# Ranking nanobody variants against a bacterial ACT domain-containing protein

The target, an ACT domain-containing protein from bacteria: MIAHHLSIFAENKPGRLDHITEMLSEARINIRAIKISDLGEFGVIKTLVDDPDRAYQTLKEAHVSVSKKAIVAVIVDDTPGGLHTALKILTQQDINVEDSYGFVMNNQGILVIEVENVASVNELLKSSGLRLLSKEEIYAL

The starting binder, a 115-residue nanobody: QLQLVESGGGLVQAGGSMRLSCAASRNIDIGAMGWHRQAPGKQRELVAKIFQGKPSYADSVKGRFTISRDNTKNTVYLQMNSLKVEDTAVYYCAAWTISRTRPYWGQGTQVTVSS

This is the structural model for those sequences.
Amino acid sequence: MIAHHLSIFAENKPGRLDHITEMLSEARINIRAIKISDLGEFGVIKTLVDDPDRAYQTLKEAHVSVSKKAIVAVIVDDTPGGLHTALKILTQQDINVEDSYGFVMNNQGILVIEVENVASVNELLKSSGLRLLSKEEIYAL
Amino acid sequence: QLQLVESGGGLVQAGGSMRLSCAASRNIDIGAMGWHRQAPGKQRELVAKIFQGKPSYADSVKGRFTISRDNTKNTVYLQMNSLKVEDTAVYYCAAWTISRTRPYWGQGTQVTVSS
């Protein structure tokens, strides 16, 4: 029902990303996108994967500080102004976006949005004319 | 929202001791906790942090200050010994959650060390 990505919390030390990606690789989990936020003493890694439940369990068993976060994925035109149009709708709908990142896949721009109320946000965005990816499509990217 | 409430500040003579406490409104999703301080006319600086049970300290307080965390009470403590006048500052509790890209801050508690 609800699509998730992972939020991973770690100290800013050399090799932390290598270690996390090695664990996901050994579990045969594909990483679709990664965002790293530096908080000085710590960092937060947001990652979109093909199997978030298995990724979460793998990292949890290795004692990594990790959580699953609900997301929505919006298809935006990979042309000038496409991202702006999508962001303008989000602002006009007063949607509380906790975090976001974008990337291009198969000539489509994809904006991932971290939200609390996925079902209501999905319906609101669809009614505003935005194209959304399903949970299955998000994981199969 | 996570709320942080500091307590335990006040006036103390140089060479004395003081213990600060910071209670978090909930324990879910907290990855680390710590203390910063801001002296008059200076920038806020890290004093101590604790992550997965492992403390770390600014050089200026090593050997004098001890940070600890009681997960059952969602509380972090700062034991300050051998206090010096230069330790006078507003002390702020900080919490880093696993998912948020910014720390949460308490309102601060004044510590004043008199000679």
């Amino acid at each position: 029902m609800i699509a998730h990505h992972l939020s991973i919390f770690a100290e800013n030390k050399p090799g932390r990303l290598d270690h996390i990606t090695e664990m996901l690789s050994e579990a045969r989990i594909n990483i679709r996108a990664i965002k790293i936020s530096d908080l000085g003493e710590f960092g937060v890694i947001k990652t979109l994967v093909d199997d978030p439940d298995r990724a979460y369990q793998t990292l949890k068993e290795a004692h990594v500080s990790v959580s699953k976060k609900a997301i929505v994925a919006v298809i935006v035109d990979d042309t000038p102004g496409g991202l702006h149009t999508a962001l303008k709708i989000l602002t006009q709908q007063d949607i509380n976006v906790e975090d976001s990142y974008g990337f291009v896949m198969n000539n489509q721009g994809i904006l991932v949005i971290e939200v609390e109320n996925v079902a209501s946000v999905n319906e609101l965005l669809k009614s505003s004319g935005l194209r959304l990816l399903s949970k299955e499509e998000i994981y199969a990217l | 929202q996570l709320q942080l409430v500091e307590s335990g500040g006040g006036l103390v003579q140089a060479g004395g001791s003081m213990r600060l406490s910071c209670a978090a409104s909930r324990n879910i999703d907290i990855g680390a906790m710590g203390w910063h301080r801001q002296a008059p006319g200076k920038q806020r600086e890290l004093v101590a942090k604790i992550f997965q049970g492992k403390p770390s300290y600014a050089d200026s307080v090593k050997g004098r200050f001890t940070i600890s965390r009681d997960n059952t009470k969602n509380t972090v403590y700062l034991q300050m010994n051998s206090l010096k006048v230069e330790d006078t500052a507003v002390y702020y509790c900080a919490a880093w959650t696993i998912s948020r890209t910014r720390p949460y801050w308490g309102q601060g508690t004044q510590v004043t060390v008199s000679s």

The target site spanned strands bearing Phe9, Ser37, Phe42 and Val44, and loops bearing Leu39, Glu41 and Ser65. At the start, binder residues Ala32, Phe51 and Trp96 lay against both target phenylalanines, while binder Lys49 formed a salt bridge with target Glu41. Numbering runs sequentially along each chain, without an antibody scheme.

Each step made one substitution in the parent sequence, the best design up to that point. All structures and outcomes were computed, and none was tested experimentally.

## 1. Asp29→His

Asp29→His, in CDR1, gave a poorer predicted binder. The aspartate had only grazed target Ser67, and the histidine variant could not be placed reliably on the target. So faint a contact does not explain the loss. Asp29 stayed.

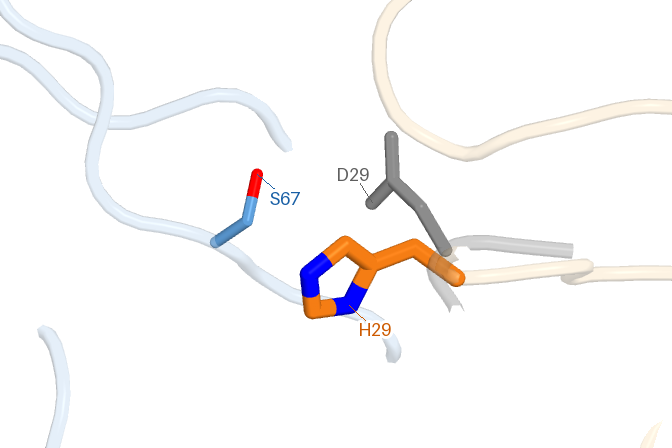
Asp29→His near target Ser67, with the old side chain in gray, the new one in orange and target residues in blue. Only one of the repeated predictions is pictured each time, with dashes for its possible hydrogen bonds; only those that persist from model to model count as bonds in the text.

## 2. Thr101→Ala

With Thr101→Ala in CDR3, predicted affinity increased greatly. Threonine had rested against target Ser37, whereas alanine also met Asp38, Leu39 and Gly43. Binder Arg102 gained contact with target Leu39, although binder Ser99 left target Lys69. The smaller, nonpolar side chain probably let the loop settle closer. This variant became the parent sequence.

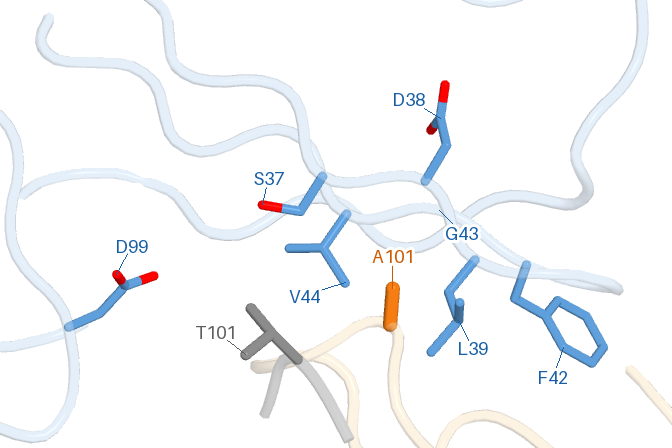
Thr101→Ala with target Ser37, Asp38, Leu39 and Gly43.

## 3. Ala32→Tyr

The CDR1 substitution Ala32→Tyr was expected to reduce affinity sharply. Alanine had nestled against target Phe9 and Phe42, and with tyrosine no dependable binding arrangement emerged. A space suited to a methyl group probably could not hold an aromatic ring. Ala32 was retained.

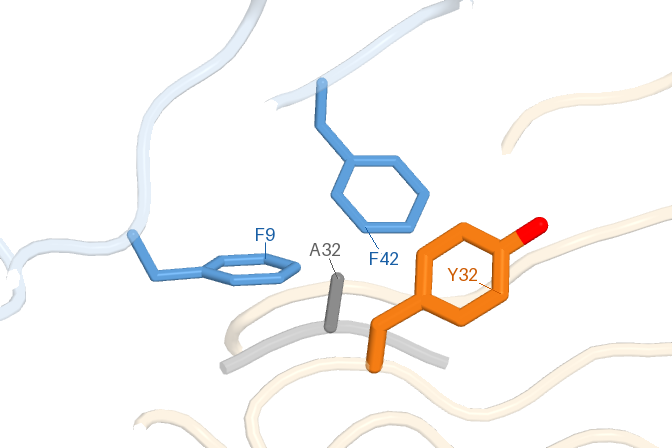
Ala32→Tyr beside target Phe9 and Phe42.

## 4. Ala101→Ser

Predicted affinity decreased with Ala101→Ser. Serine exchanged alanine's packing for hydrogen bonds to target Ser37 and Asp99, and binder Arg102 came away from target Leu39. A hydroxyl must shed water to enter an interface, and the new bonds may not have repaid that cost and the lost packing. Alanine stayed.

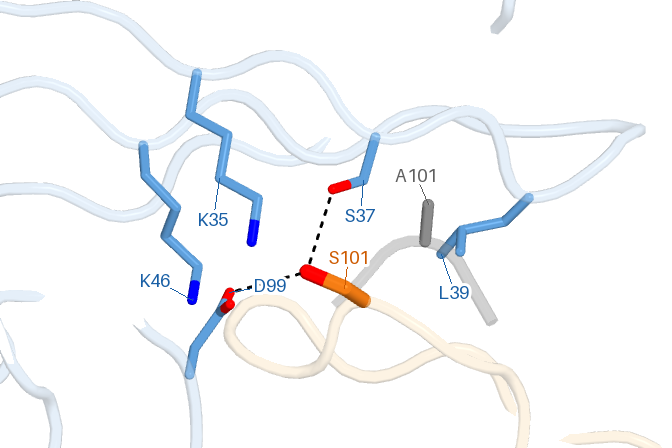
Ala101→Ser near target Ser37, Leu39 and Asp99, with the old binder laid onto the new pose.

## 5. Trp96→Arg

Trp96→Arg, in CDR3, made a poorer predicted binder. Tryptophan had pressed against target Phe9, Glu41 and Phe42. Arginine still reached both rings and hydrogen-bonded to the backbone of target Leu39, but binder Leu46 lost contact with target Glu41, and binder Lys49 lost a salt bridge to target Glu11. A flexible, charged chain probably covered this patch less well than a broad indole ring, and it was not kept.

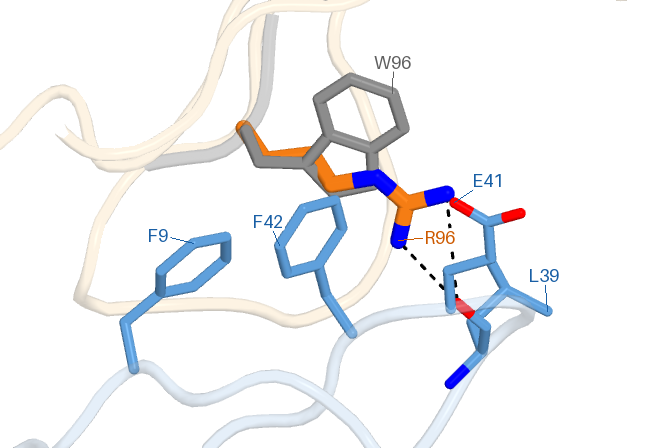
Trp96→Arg with target Phe9, Leu39, Glu41 and Phe42.

## 6. Ala101→Asp

Ala101→Asp was expected to reduce affinity. Where alanine had fitted closely, aspartate only brushed target Ser37 and Leu39. That leucine gained contact with binder Trp96 but lost it with binder Arg102. A carboxylate seemed ill suited to this close approach, and the parent sequence stood.

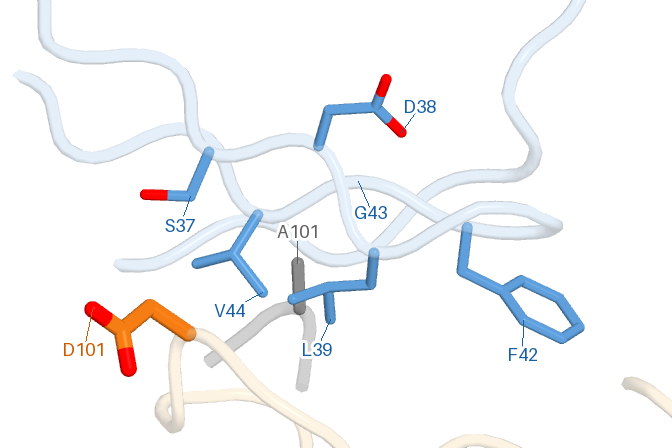
Ala101→Asp beside target Ser37, Asp38, Leu39 and Gly43.

## 7. Pro103→Lys

The CDR3 substitution Pro103→Lys produced a better predicted binder. Proline had scarcely reached target Leu39, while lysine formed a salt bridge with target Glu41. Binder framework residue His36 gained a hydrogen bond to the same glutamate, and binder Trp96 gained packing against target Leu39 and a hydrogen bond to its backbone.

In exchange, binder Lys49 gave up its bridge to target Glu41, binder Ile98 its backbone hydrogen bond to target Ser7, and binder Ala101 its contact with target Ser37. The new network apparently outweighed these losses, and Lys103 joined Ala101 in the parent sequence.

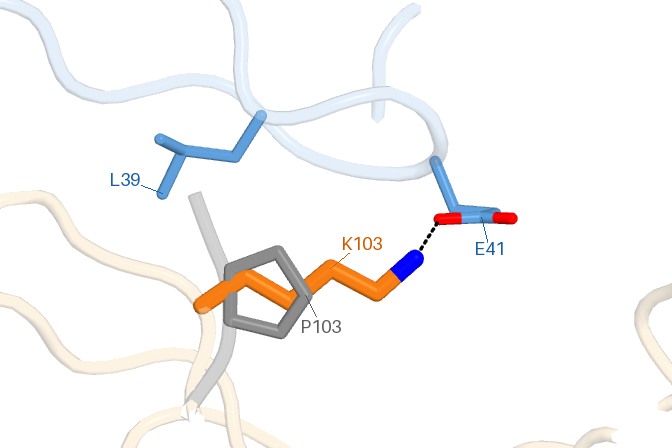
Pro103→Lys with target Leu39 and Glu41.

## 8. Arg102→Tyr

Predicted affinity decreased steeply with Arg102→Tyr in CDR3. Arginine had made only glancing contact with target Leu39 and Glu98, and tyrosine merely skimmed the leucine. Among other shifts, binder Trp96 lost a hydrogen bond to target Glu41. Removing a positive charge near target Glu98 may have mattered, but the contacts hardly account for so large a drop. Arg102 remained.

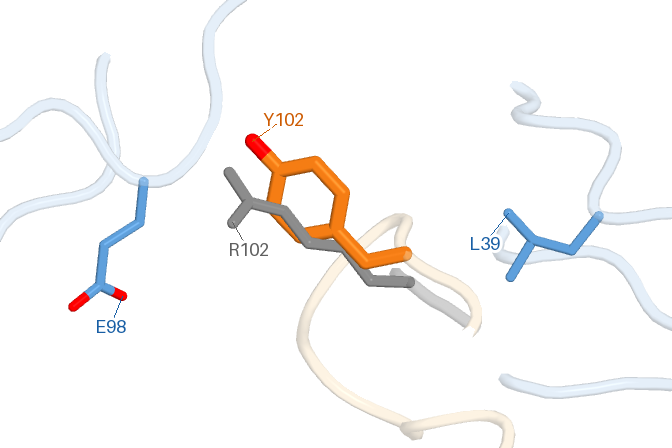
Arg102→Tyr near target Leu39 and Glu98.

## 9. Gly31→Asp

The variant carrying Gly31→Asp in CDR1 was a poorer predicted binder. Aspartate leaned on target Phe9, which glycine had hardly touched. However, binder Phe51 parted from target Glu11, and binder Gln52 and Trp96 lost hydrogen bonds to target Ser65 and Glu41, respectively. Adding a side chain may have nudged the neighboring loops out of place. Glycine was kept.

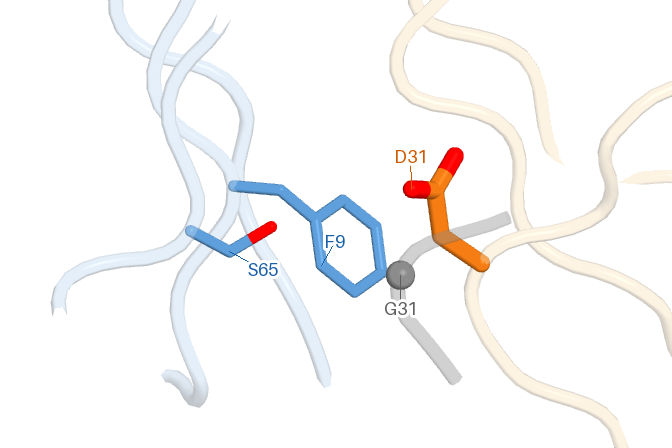
Gly31→Asp with target Phe9 and Ser65.

## 10. Ala101→Asn

With Ala101→Asn, predicted affinity decreased. In this parent sequence, alanine sat against target Val44. Asparagine instead lay against target Ser37 and hydrogen-bonded to it and to target Asp99, while binder Arg100 lost a salt bridge to target Glu116. As with serine, added hydrogen bonds seemed a poor trade for a close nonpolar fit, so Ala101 stayed.

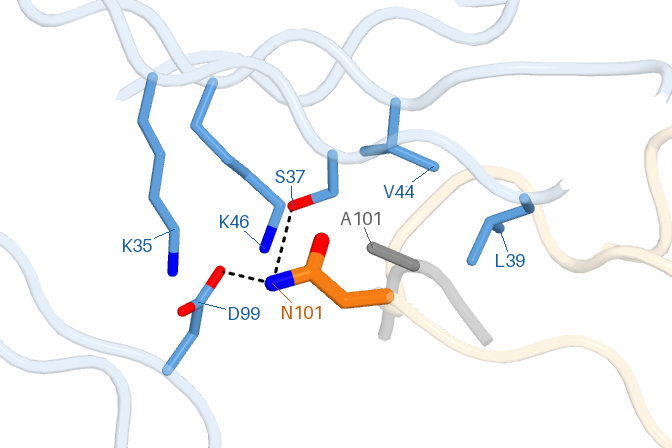
Ala101→Asn among target Ser37, Val44 and Asp99.

## 11. Gly31→Trp

Gly31→Trp yielded a far poorer predicted binder and was dropped. Glycine had sat just within reach of target Phe9, and the tryptophan variant had no trustworthy modelled position. Together with the aspartate result, this suggested little room for a side chain here.

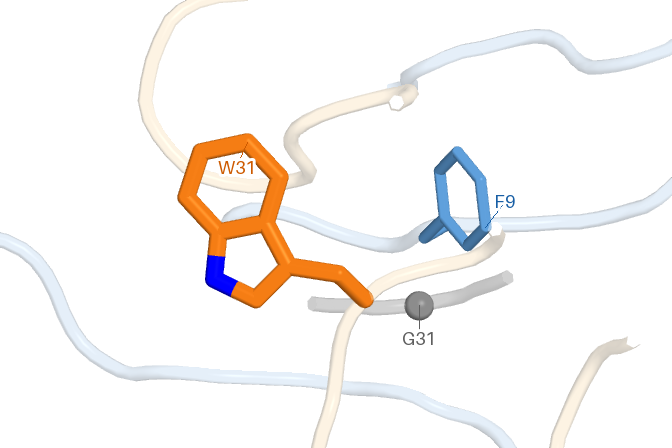
Gly31→Trp beside target Phe9.

## 12. Arg100→Ser

Arg100→Ser, in CDR3, was expected to enhance affinity. Arginine had formed salt bridges with target Glu98 and Glu116, whereas serine made no lasting contact. Binder Trp96 also lost its hydrogen bond to target Glu41. The contacts do not explain the gain, though exposed salt bridges often contribute little, and immobilizing a long side chain has a cost. Ser100 entered the parent sequence.

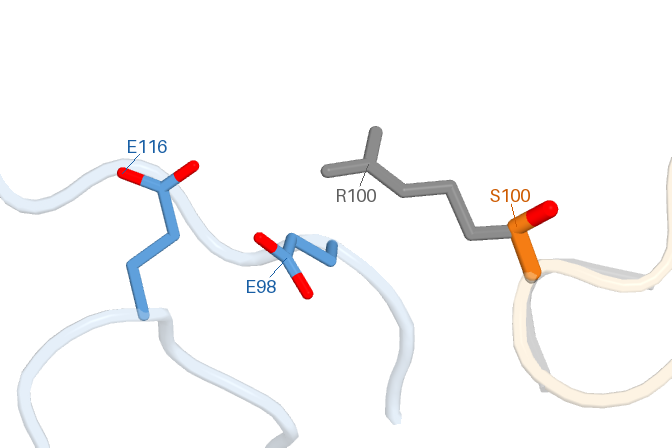
Arg100→Ser with target Glu98 and Glu116.

## 13. Arg102→Thr

A large decrease in predicted affinity followed Arg102→Thr. Threonine kept arginine's light touch on target Leu39 but not on Glu98, and binder Ile98 shifted from target Ser7 to Ser65 and Val66. Both a large and a small neutral replacement had now fared badly, hinting at a role for longer-range charge attraction. Arginine was retained.

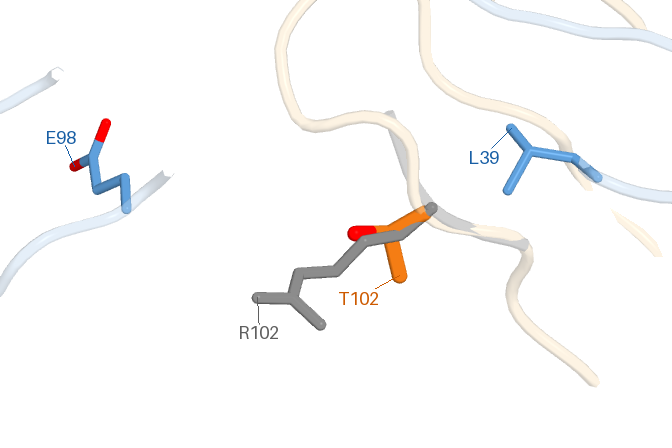
Arg102→Thr near target Leu39 and Glu98.

## 14. Trp96→Val

Trp96→Val was expected to reduce affinity greatly. Tryptophan had spanned target Phe9, Leu39, Glu41 and Phe42 and hydrogen-bonded to the leucine's backbone. With valine, the modelled complex was too uncertain to read. That short side chain cannot hydrogen-bond and probably left much of the patch uncovered. Trp96 stayed.

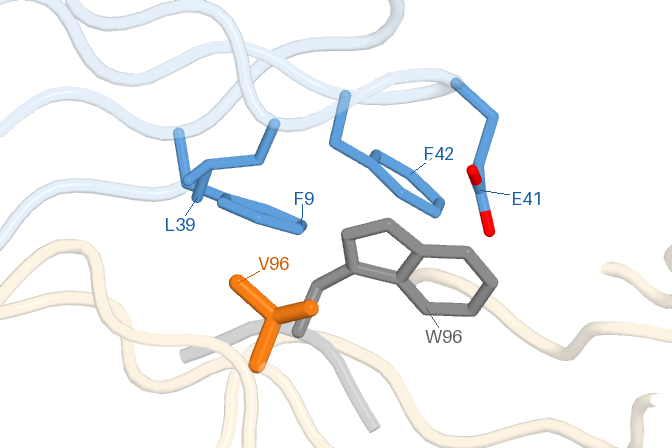
Trp96→Val with target Phe9, Leu39, Glu41 and Phe42.

## 15. Ala101→Asp

Ala101→Asp, now alongside Ser100 and Lys103, gave a much poorer predicted binder. Aspartate traded alanine's contact with target Val44 for a salt bridge to target Lys35, plus packing and a hydrogen bond with target Ser37. It also came close to the negative charge of target Asp99. Repulsion may have added to the penalty seen for every polar residue tried here, and the substitution was not kept.

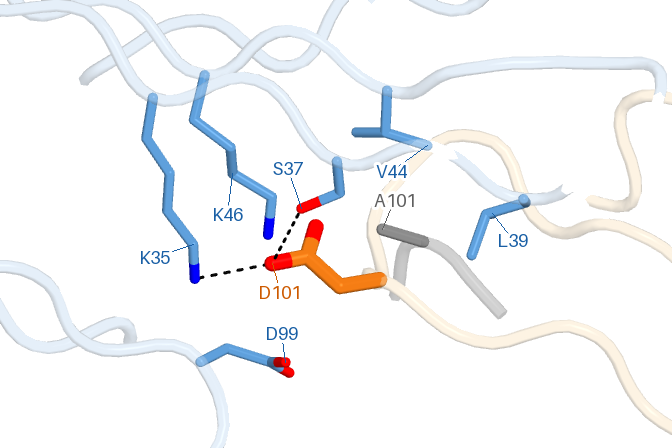
Ala101→Asp among target Lys35, Ser37, Val44 and Asp99.

## The resulting design

The top-ranked variant combined Arg100→Ser, Thr101→Ala and Pro103→Lys. It was a far better predicted binder than the start, with a confidently modelled interface.

Its sequence: QLQLVESGGGLVQAGGSMRLSCAASRNIDIGAMGWHRQAPGKQRELVAKIFQGKPSYADSVKGRFTISRDNTKNTVYLQMNSLKVEDTAVYYCAAWTISSARKYWGQGTQVTVSS

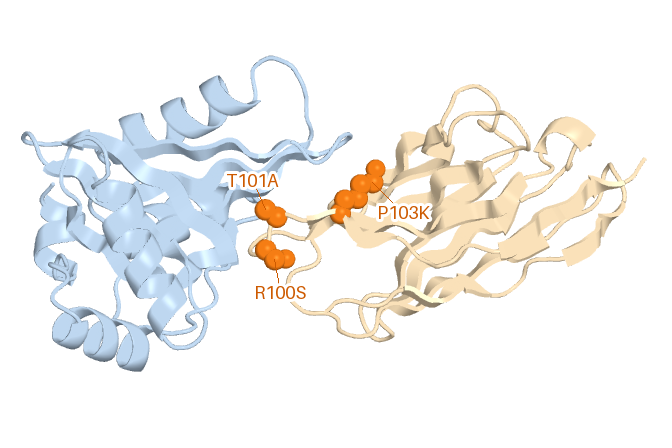
The whole final complex, with the target in pale blue, the binder in pale orange and side chains that differ from the start as orange spheres.

## What this target wants from a binder

The predictions favored nonpolar cover over target Phe9 and Phe42, supplied by binder Ala32, Phe51 and Trp96, with Ile98 also meeting the first of those rings. Around this core, binder Lys103 and His36 engaged target Glu41, and binder Lys49 paired with target Glu11. Binder Gln52 hydrogen-bonded to target His63 and Ser65, and the backbone of binder Ser99 to target Lys46.

Among the binder positions varied, the models preferred a large aromatic at 96, a small nonpolar residue at 101 and positive side chains at 102 and 103. They also ranked serine above arginine at 100 and aspartate above histidine at 29. They disfavored added bulk at 31 and 32, and polar or acidic groups at 101, even when those groups made new hydrogen bonds or a salt bridge.